# Designing a minibinder against a bacterial 2'-5' RNA ligase family protein

The starting design is a 73-residue helical minibinder that rests on a bacterial 2'-5' RNA ligase family protein mainly through its second and fourth helices.

Target sequence: MKPKNITVLVMPVSVFPALQAFREAEMIKPTRILGPHVSILGPLAPGDVTESVIARLAEAVRPHRPICAVLPQFCVFPDVPVLYLSVYPVAPFEALREVALRVISDHQPTFEAPVFHLSLGLGFELRELPELMCRAHSQLDSLLPLETTLGELLLADRIDGVWHVRETFPLGQ

Starting design: MKTKYEELLELAAEVMKEAGLEFDDDDDDDSDLDEIEEELVYMIMTFNSEEELDKMDKEEIKKLFRKLLYEMF

Predicted structure:
Amino acid sequence: MKPKNITVLVMPVSVFPALQAFREAEMIKPTRILGPHVSILGPLAPGDVTESVIARLAEAVRPHRPICAVLPQFCVFPDVPVLYLSVYPVAPFEALREVALRVISDHQPTFEAPVFHLSLGLGFELRELPELMCRAHSQLDSLLPLETTLGELLLADRIDGVWHVRETFPLGQ
Amino acid sequence: MKTKYEELLELAAEVMKEAGLEFDDDDDDDSDLDEIEEELVYMIMTFNSEEELDKMDKEEIKKLFRKLLYEMF
């Protein structure tokens, strides 16, 4: 049996105070929150990402340019309690995910073809959704469409309830 | 006869095992993984009525858990 710790590969998004404050108020477990980000791959067991995998990942992502992204609108999945911002264009994120899957070859993803996004809320009850949307518009609408450049992958481990950055992978290096 | 909650816990545990997030035997603590398993079940039960969940087979419910697990970080 094993481990109790979790690893993720994400692209961080520059922190806006209102965005992070909203996420901290509306996520079921705010202490689990990394700062705003777009997930590329995870959750993984920490042992799936060895030092040799890190070296290969750094080389594999180097040809990829920073992603100039637009996050234009609030979205909700129809079947799970996630409020999010959509992100475009999709293809650069798909390409980075494909790179990560090739390099971390022992990992079998539990979910194929993800919708790339920046989460804002998690774990709300369905009946709360209208008021949640009102709060999202009231607090965040002036930031949209959010335009940002995502220039790095972040490998992070959650150990004993605390996030630790193990490695950062700049794009286009 | 298992409760719906107990059935959902078993399915959430299966999904976490599929992700490579395995649980110790039951001599272990309430690790982050146990906490996440309970949160998965909580979220499914509060976003879907029991009547809706009763209409789903195991694989349909596991697809929801897989989606949630991906979104929790």
């Amino acid at each position: 049996m094993k481990p109790k710790n979790i690893t993720v590969l994400v692209m961080p998004v520059s922190v806006f105070p209102a965005l992070q404050a909203f996420r901290e108020a509306e996520m079921i477990k705010p202490t689990r929150i990394l700062g705003p980000h777009v997930s590329i791959l995870g959750p993984l067991a920490p042992g799936d990402v060895t030092e040799s995998v890190i070296a290969r990942l750094a080389e594999a992502v180097r040809p990829h340019r920073p992603i100039c992204a637009v996050l234009p609108q609030f979205c909700v999945f129809p079947d799970v309690p996630v409020l999010y911002l959509s992100v475009y264009p999709v293809a650069p994120f798909e390409a980075l995910r494909e790179v990560a899957l090739r390099v971390i070859s022992d990992h079998q993803p539990t979910f194929e073809a993800p919708v790339f996004h920046l989460s804002l809320g998690l774990g709300f009850e369905l009946r709360e959704l209208p008021e949640l949307m009102c709060r999202a518009h009231s607090q965040l609408d002036s930031l949209l469409p959010l335009e940002t450049t995502l220039g790095e992958l972040l490998l992070a481990d959650r150990i004993d309830g605390v996030w630790h950055v193990r490695e950062t992978f700049p794009l286009g290096q | 006869m298992k409760t719906k909650y107990e059935e959902l816990l078993e399915l959430a545990a299966e999904v976490m095992k599929e992700a490579g997030l395995e649980f110790d035997d039951d001599d272990d603590d309430d690790s982050d993984l146990d906490e996440i398993e309970e949160e998965l079940v909580y979220m499914i039960m509060t976003f879907n009525s029991e009547e809706e969940l009763d209409k789903m087979d195991k694989e349909e419910i596991k697809k929801l858990f897989r989606k949630l697990l991906y979104e929790m970080f």

On binder helix 2, M43 lies against target I28 and L122, while F47 covers the target loop containing D79, V80 and P81. Binder helix 4 meets that loop through L64, K67 and L68, then reaches target S39 and H117 through Y70 and E71. The binder's terminal F73 sits among target I6, V8, P43 and W163.

All structures and binding outcomes here are predictions from computer models, not measurements. Each round mutates the reference, the best design so far, and is judged against it.

## Round 1: N48Y

Binder N48, in the loop after helix 2, only grazes target D79. What does a tyrosine do here?

The mutation is computed to be favorable, and this design becomes the reference. Y48 hydrogen-bonds to the backbone of target D79, probably because its longer side chain spans a gap that asparagine cannot. Contacts also shift elsewhere, with binder I36 gaining target I6 and binder E39 losing its salt bridge to target R32, so the new bond may not be the whole explanation.

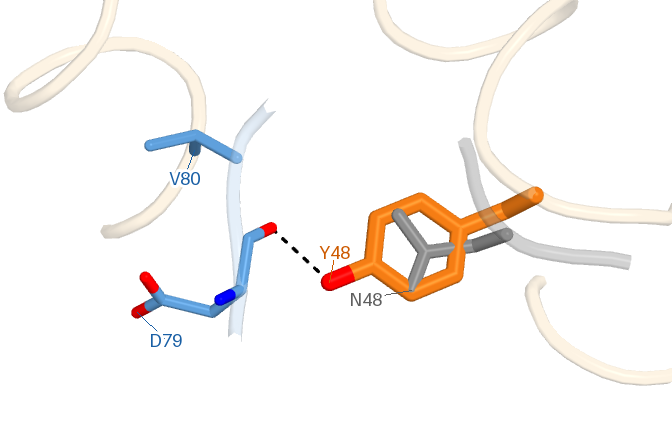
N48Y beside target D79 and V80, with the old side chain in gray, the new one in orange and target residues in blue. Only one of the repeated predictions is pictured each time, with dashes for its possible hydrogen bonds; only those that persist from model to model count as bonds in the text.

## Round 2: L64F

Binder L64, on helix 4, rests against target D79. How does the larger phenylalanine fare?

It is computed to be strongly unfavorable, so leucine stays. F64 lies against target V80 and P81, while binder Y48 and Y70 lose their hydrogen bonds to the backbones of target D79 and S39. The rigid ring may be too bulky here, shifting how the binder sits.

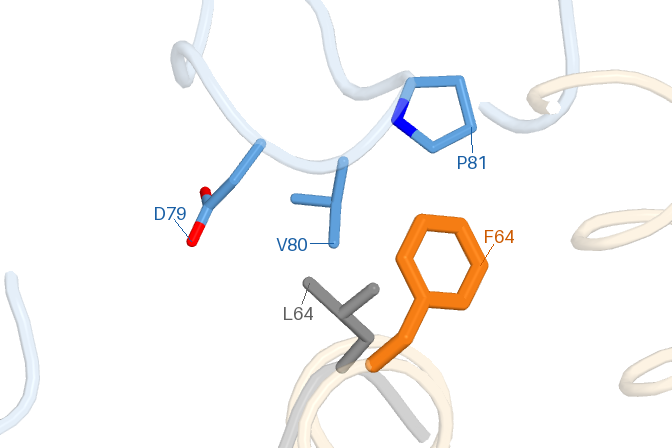
L64F with target D79, V80 and P81.

## Round 3: D24N

Binder loop residue D24 brushes target M1. Does removing its charge matter?

The computed effect is neutral, and the reference stands. N24 is just as loosely associated with M1, suggesting that this charge contributes little.

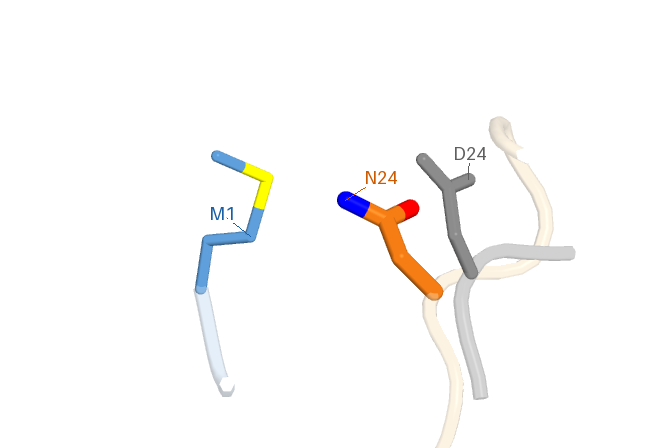
D24N near target M1.

## Round 4: L21M

Binder L21, in the loop after helix 1, contacts target I6 and P43. What happens with the more flexible methionine?

Predicted binding is about the same, and L21 is kept. M21 touches the same partners, so either nonpolar chain seems to suit this patch. Binder I36, E39 and F73 pick up contacts with target R32, to no evident benefit.

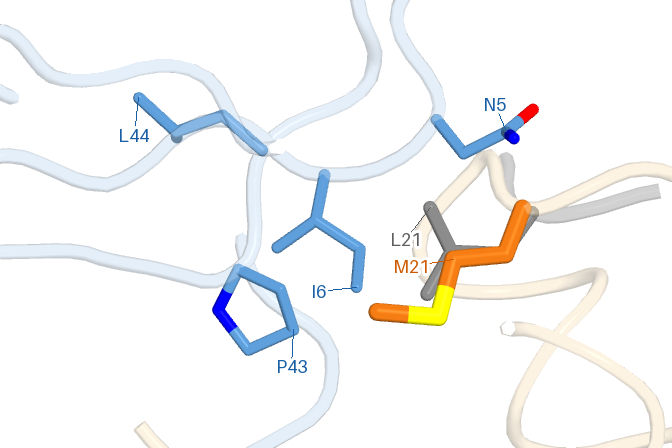
L21M with target N5, I6, P43 and L44.

## Round 5: L33M

On binder helix 2, L33 leans on target I6. What does methionine change at this site?

The swap is computed to be neutral and is not adopted. M33 gives up I6 and only skims target P3, and the salt bridge from binder D32 to target R158 disappears. Both lost contacts appear dispensable.

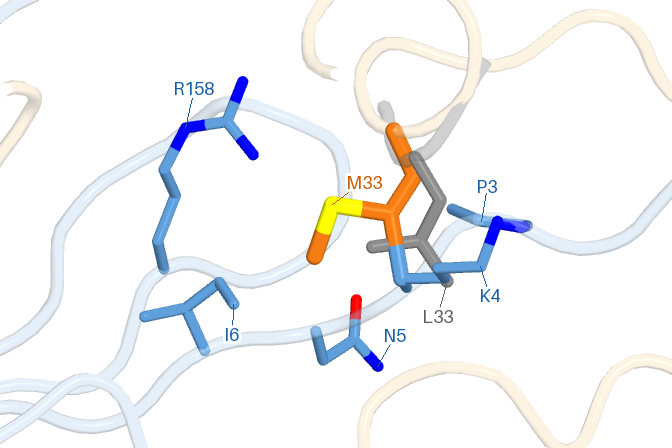
L33M with target P3, I6 and R158.

## Round 6: D25E and L64N

Binder loop residue D25 has no lasting target contact, while L64 lies against target D79. What follows from lengthening the acid and making position 64 polar?

Together the mutations are computed to be unfavorable, and neither is kept. E25 remains free of the target, and N64 contacts target V80. Position 64 is the likelier cause, since an amide is a poor partner for valine, though the pair cannot prove it. Taken with round 2, this suggests a preference for a medium-sized nonpolar side chain.

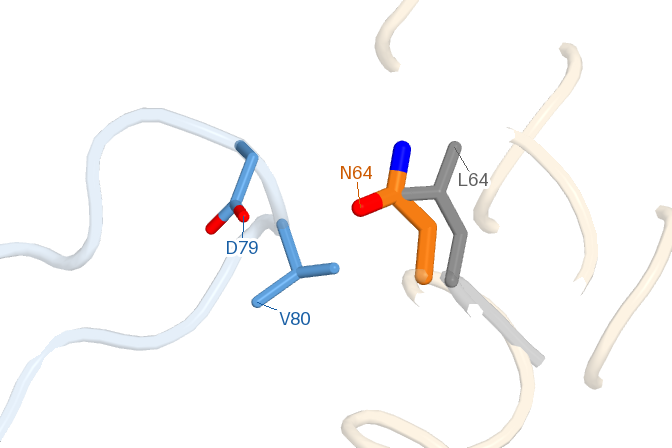
L64N with target D79 and V80.

## Round 7: A19H and E71S

Binder A19, on helix 1, lightly touches target P43, L44, A45 and T110. Binder E71, on helix 4, contacts target V82 and hydrogen-bonds to H117 and S119. What if the first grows to histidine and the second shrinks to serine?

This pair is computed to be favorable and joins Y48 in the new reference. H19 settles against target P43 and P109. S71 keeps the V82 contact and the H117 hydrogen bond, and has a backbone hydrogen bond with S119. Binder L21 also gains target L44 and A45, and binder Y70 gains target H117.

Histidine may fill space beside the prolines, while serine may keep the polar contacts without burying a charge. Because they arrive together, neither can be given the credit.

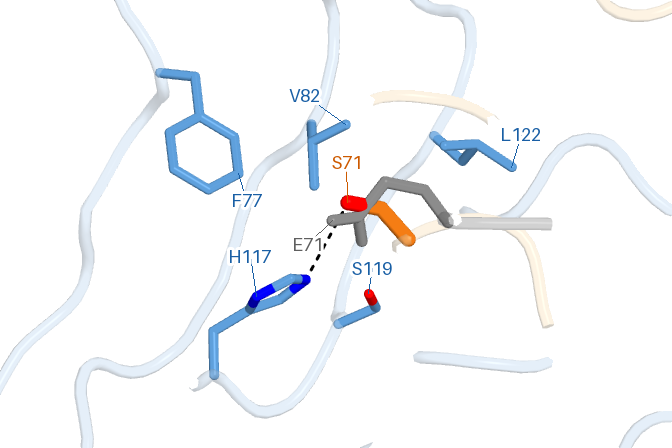
E71S with target F77, V82, H117, S119 and L122.

## Round 8: Y70F

Binder Y70, on helix 4, contacts target S39, P114 and H117 and hydrogen-bonds to the S39 backbone. How much does its hydroxyl matter?

Removing it is computed to be neutral, and tyrosine stays. F70 loses the hydrogen bond but keeps the packing and adds target I40. The bond seems optional, so its loss alone probably does not explain round 2.

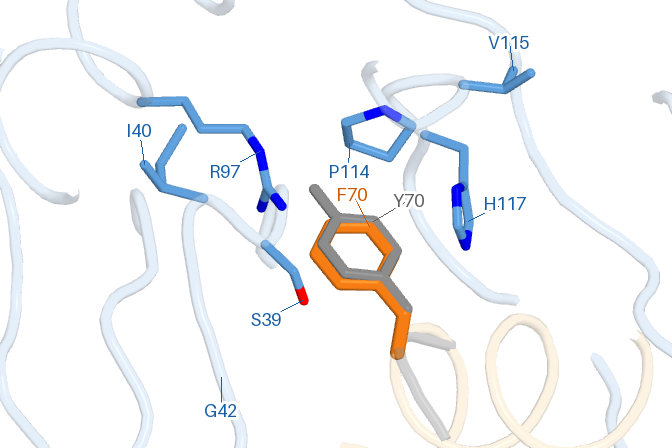
Y70F with target S39, I40, P114 and H117.

## Round 9: E22D

Binder loop residue E22 has no regular partner on the target. Does a shorter acid make a difference?

The prediction hardly moves, leaving the reference unchanged. D22 forms a backbone hydrogen bond with target K4, but a bond at this flexible edge may be worth little more than one to water.

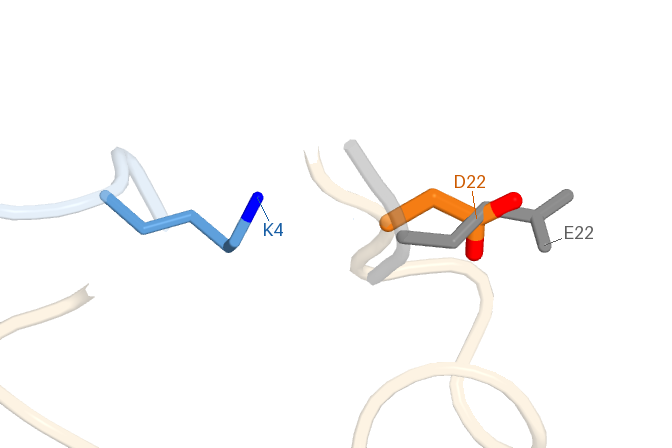
E22D beside target K4.

## Round 10: Y70I

Binder Y70 lays its ring against target S39, P114 and H117. What happens when branched isoleucine replaces it?

This mutation is computed to be neutral, and the reference is retained. I70 holds only target P114, and neighboring S71 loses target V82 and H117. Meanwhile, binder D32 gains hydrogen bonds to the backbones of target D160 and G161. These may compensate, or the ring may simply be unnecessary.

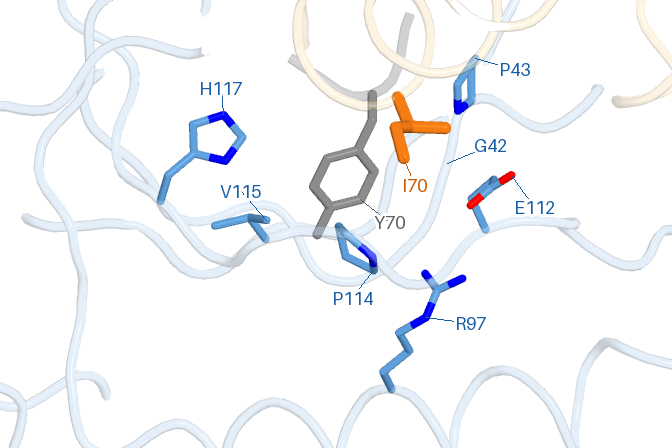
Y70I with target P43, P114, V115 and H117.

## Round 11: E38A and Y70W

Binder E38, on helix 2, makes no persistent target contact, whereas Y70 meets target S39, P114 and H117. How do alanine and tryptophan fare in their places?

The combination is computed to be neutral and is set aside. A38 stays clear of the target. W70 extends its packing to target I40, L41 and F116 and hydrogen-bonds to the V115 backbone, but binder S71 loses its bond to target H117. Position 70 seems to accept hydrophobic side chains of quite different sizes without rewarding the extra contact.

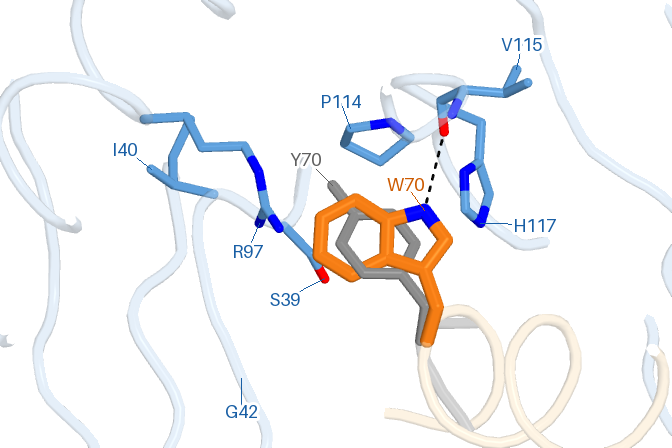
Y70W with target S39, I40, P114, V115 and H117.

## Round 12: Y48F and M72L

Binder Y48 hydrogen-bonds to the backbone of target D79, and M72, on helix 4, rests on target L122. What comes of phenylalanine and leucine at these positions?

The result is computed to be unfavorable, so Y48 and M72 remain. F48 still touches D79 but has no hydroxyl to bond with it, and the shorter L72 scarcely reaches L122. Losing the bond fits the lesson of round 1, but either mutation, or both, could be responsible.

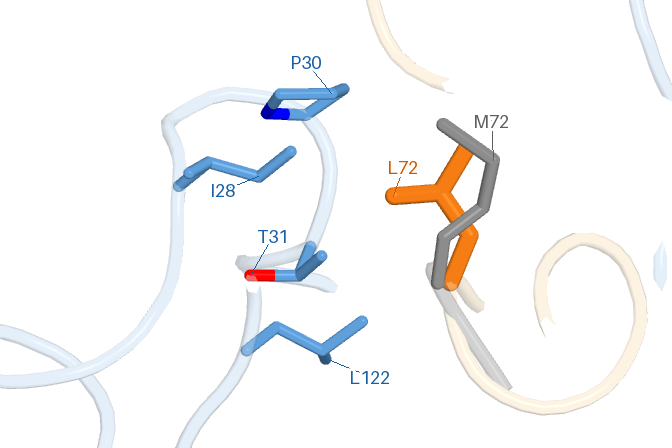
M72L with target I28, P30, T31 and L122.

## Round 13: H19N and F47Y

Binder H19 contacts target P43 and P109, while F47, on helix 2, covers target D79, V80, P81 and L126. What is the effect of asparagine at 19 with tyrosine at 47?

In computed terms it is neutral, and neither mutation carries forward. N19 only brushes the target around P43 and H107, while Y47 keeps the ring's contacts and adds target E125. A loss and a gain may cancel, or both changes may be minor.

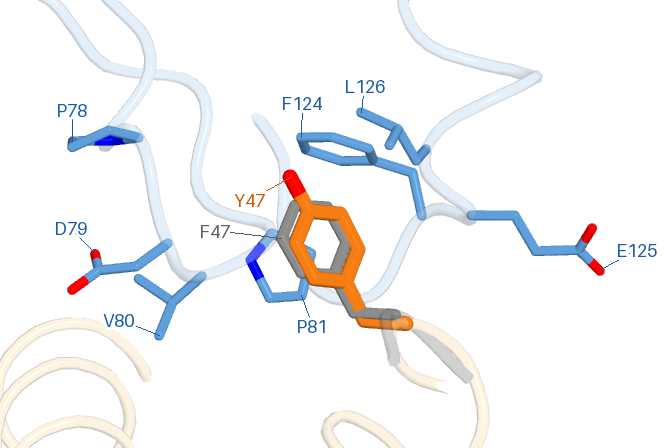
F47Y with target D79, V80, P81, E125 and L126.

## Round 14: E38D and F73L

Binder E38 has no fixed target partner. The terminal F73 contacts target I6, P43 and W163 and has a backbone hydrogen bond with H37. How does the design respond to smaller side chains at both sites?

Predicted binding stays level, and the reference holds. D38 likewise finds no partner. L73 trades target I6 for V8 while keeping P43, W163 and the H37 bond, which suggests that this hydrophobic site does not require a ring.

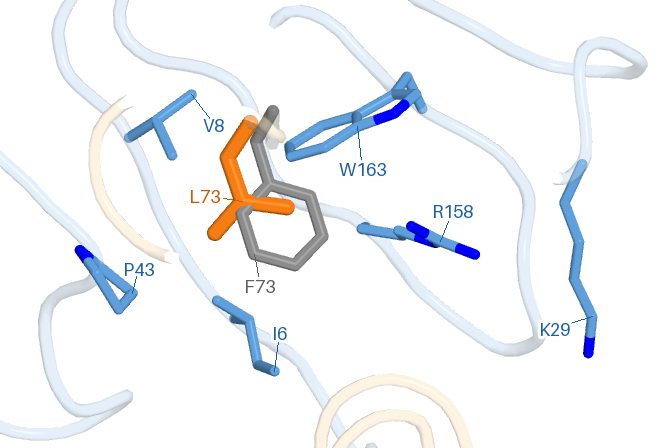
F73L with target I6, V8, P43 and W163.

## Round 15: D30E

Binder D30, on helix 2, does not consistently touch the target. Does a longer acid change anything?

The mutation is computed to be neutral and is dropped. E30 makes no stable contact either, so the same charge probably just faces solvent.

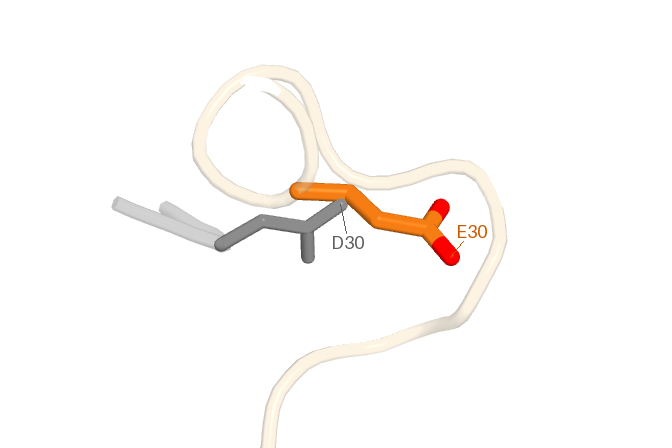
D30E, with no target residue near enough to be drawn.

## Round 16: E35M

Binder E35, on helix 2, forms a salt bridge with target K29. What happens when uncharged methionine takes its place?

The computed outcome is neutral, and E35 is kept. M35 has no lasting target contact. The bridge apparently adds little, perhaps because binder E39 also pairs with K29 in the reference.

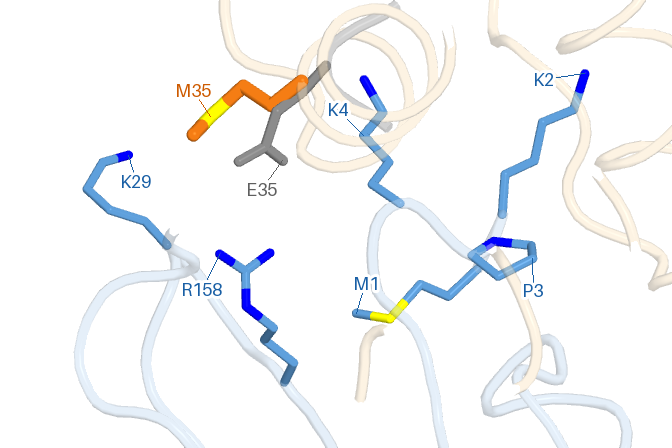
E35M with target K4, K29 and R158.

## Round 17: E35Q and E39D

Binder E35 and E39, both on helix 2, form salt bridges with target K29. What if one becomes an amide and the other a shorter acid?

Their joint effect is computed to be neutral, so the reference stays. Q35 rests against K29, D39 preserves a salt bridge to it, and binder D32 regains its bridge to target R158. A single acid near K29 appears to serve about as well as a pair.

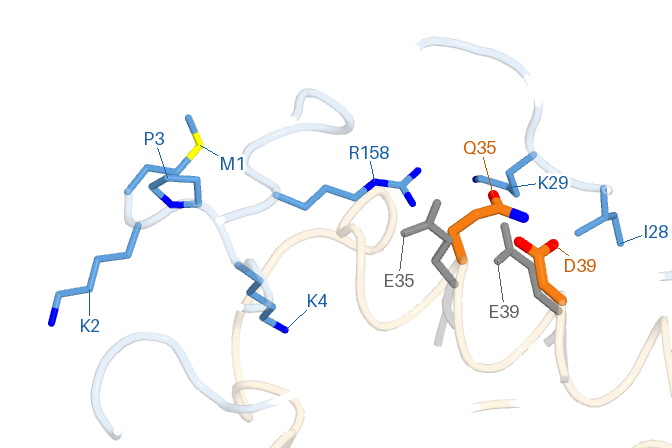
E35Q and E39D with target I28, K29 and R158.

## The best design and what the target wants

The best design is the reference from round 7, carrying A19H, N48Y and E71S. Its predicted binding is far better than that of the start, and its interface is modeled with confidence.

Final design: MKTKYEELLELAAEVMKEHGLEFDDDDDDDSDLDEIEEELVYMIMTFYSEEELDKMDKEEIKKLFRKLLYSMF

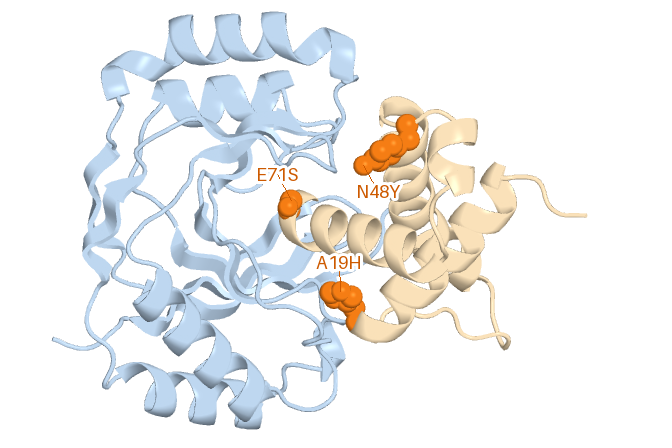
The whole final complex, with the target in pale blue, the binder in pale orange and the side chains that differ from the start as orange spheres.

The predictions favor a close fit around the target loop from D79 to P81. There the binder does best with tyrosine at 48, bonding to the D79 backbone, and leucine at 64. Binder F47, K67 and L68 complete this patch with an aromatic ring, a salt bridge and nonpolar packing, although their individual contributions are untested.

The predictions also favor histidine at binder position 19, against target P43 and P109, combined with serine at 71, beside target H117 and S119. Methionine at 72 maintains contact with target L122. Binder positions 21, 70 and 73 lie on hydrophobic surfaces and tolerate the alternative hydrophobic side chains tried, while changes to the peripheral acids generally make little predicted difference.

The changes to avoid, by these predictions, are a bulky ring at 64, probably a polar residue there too, and removing the hydroxyl at 48 together with shortening the side chain at 72.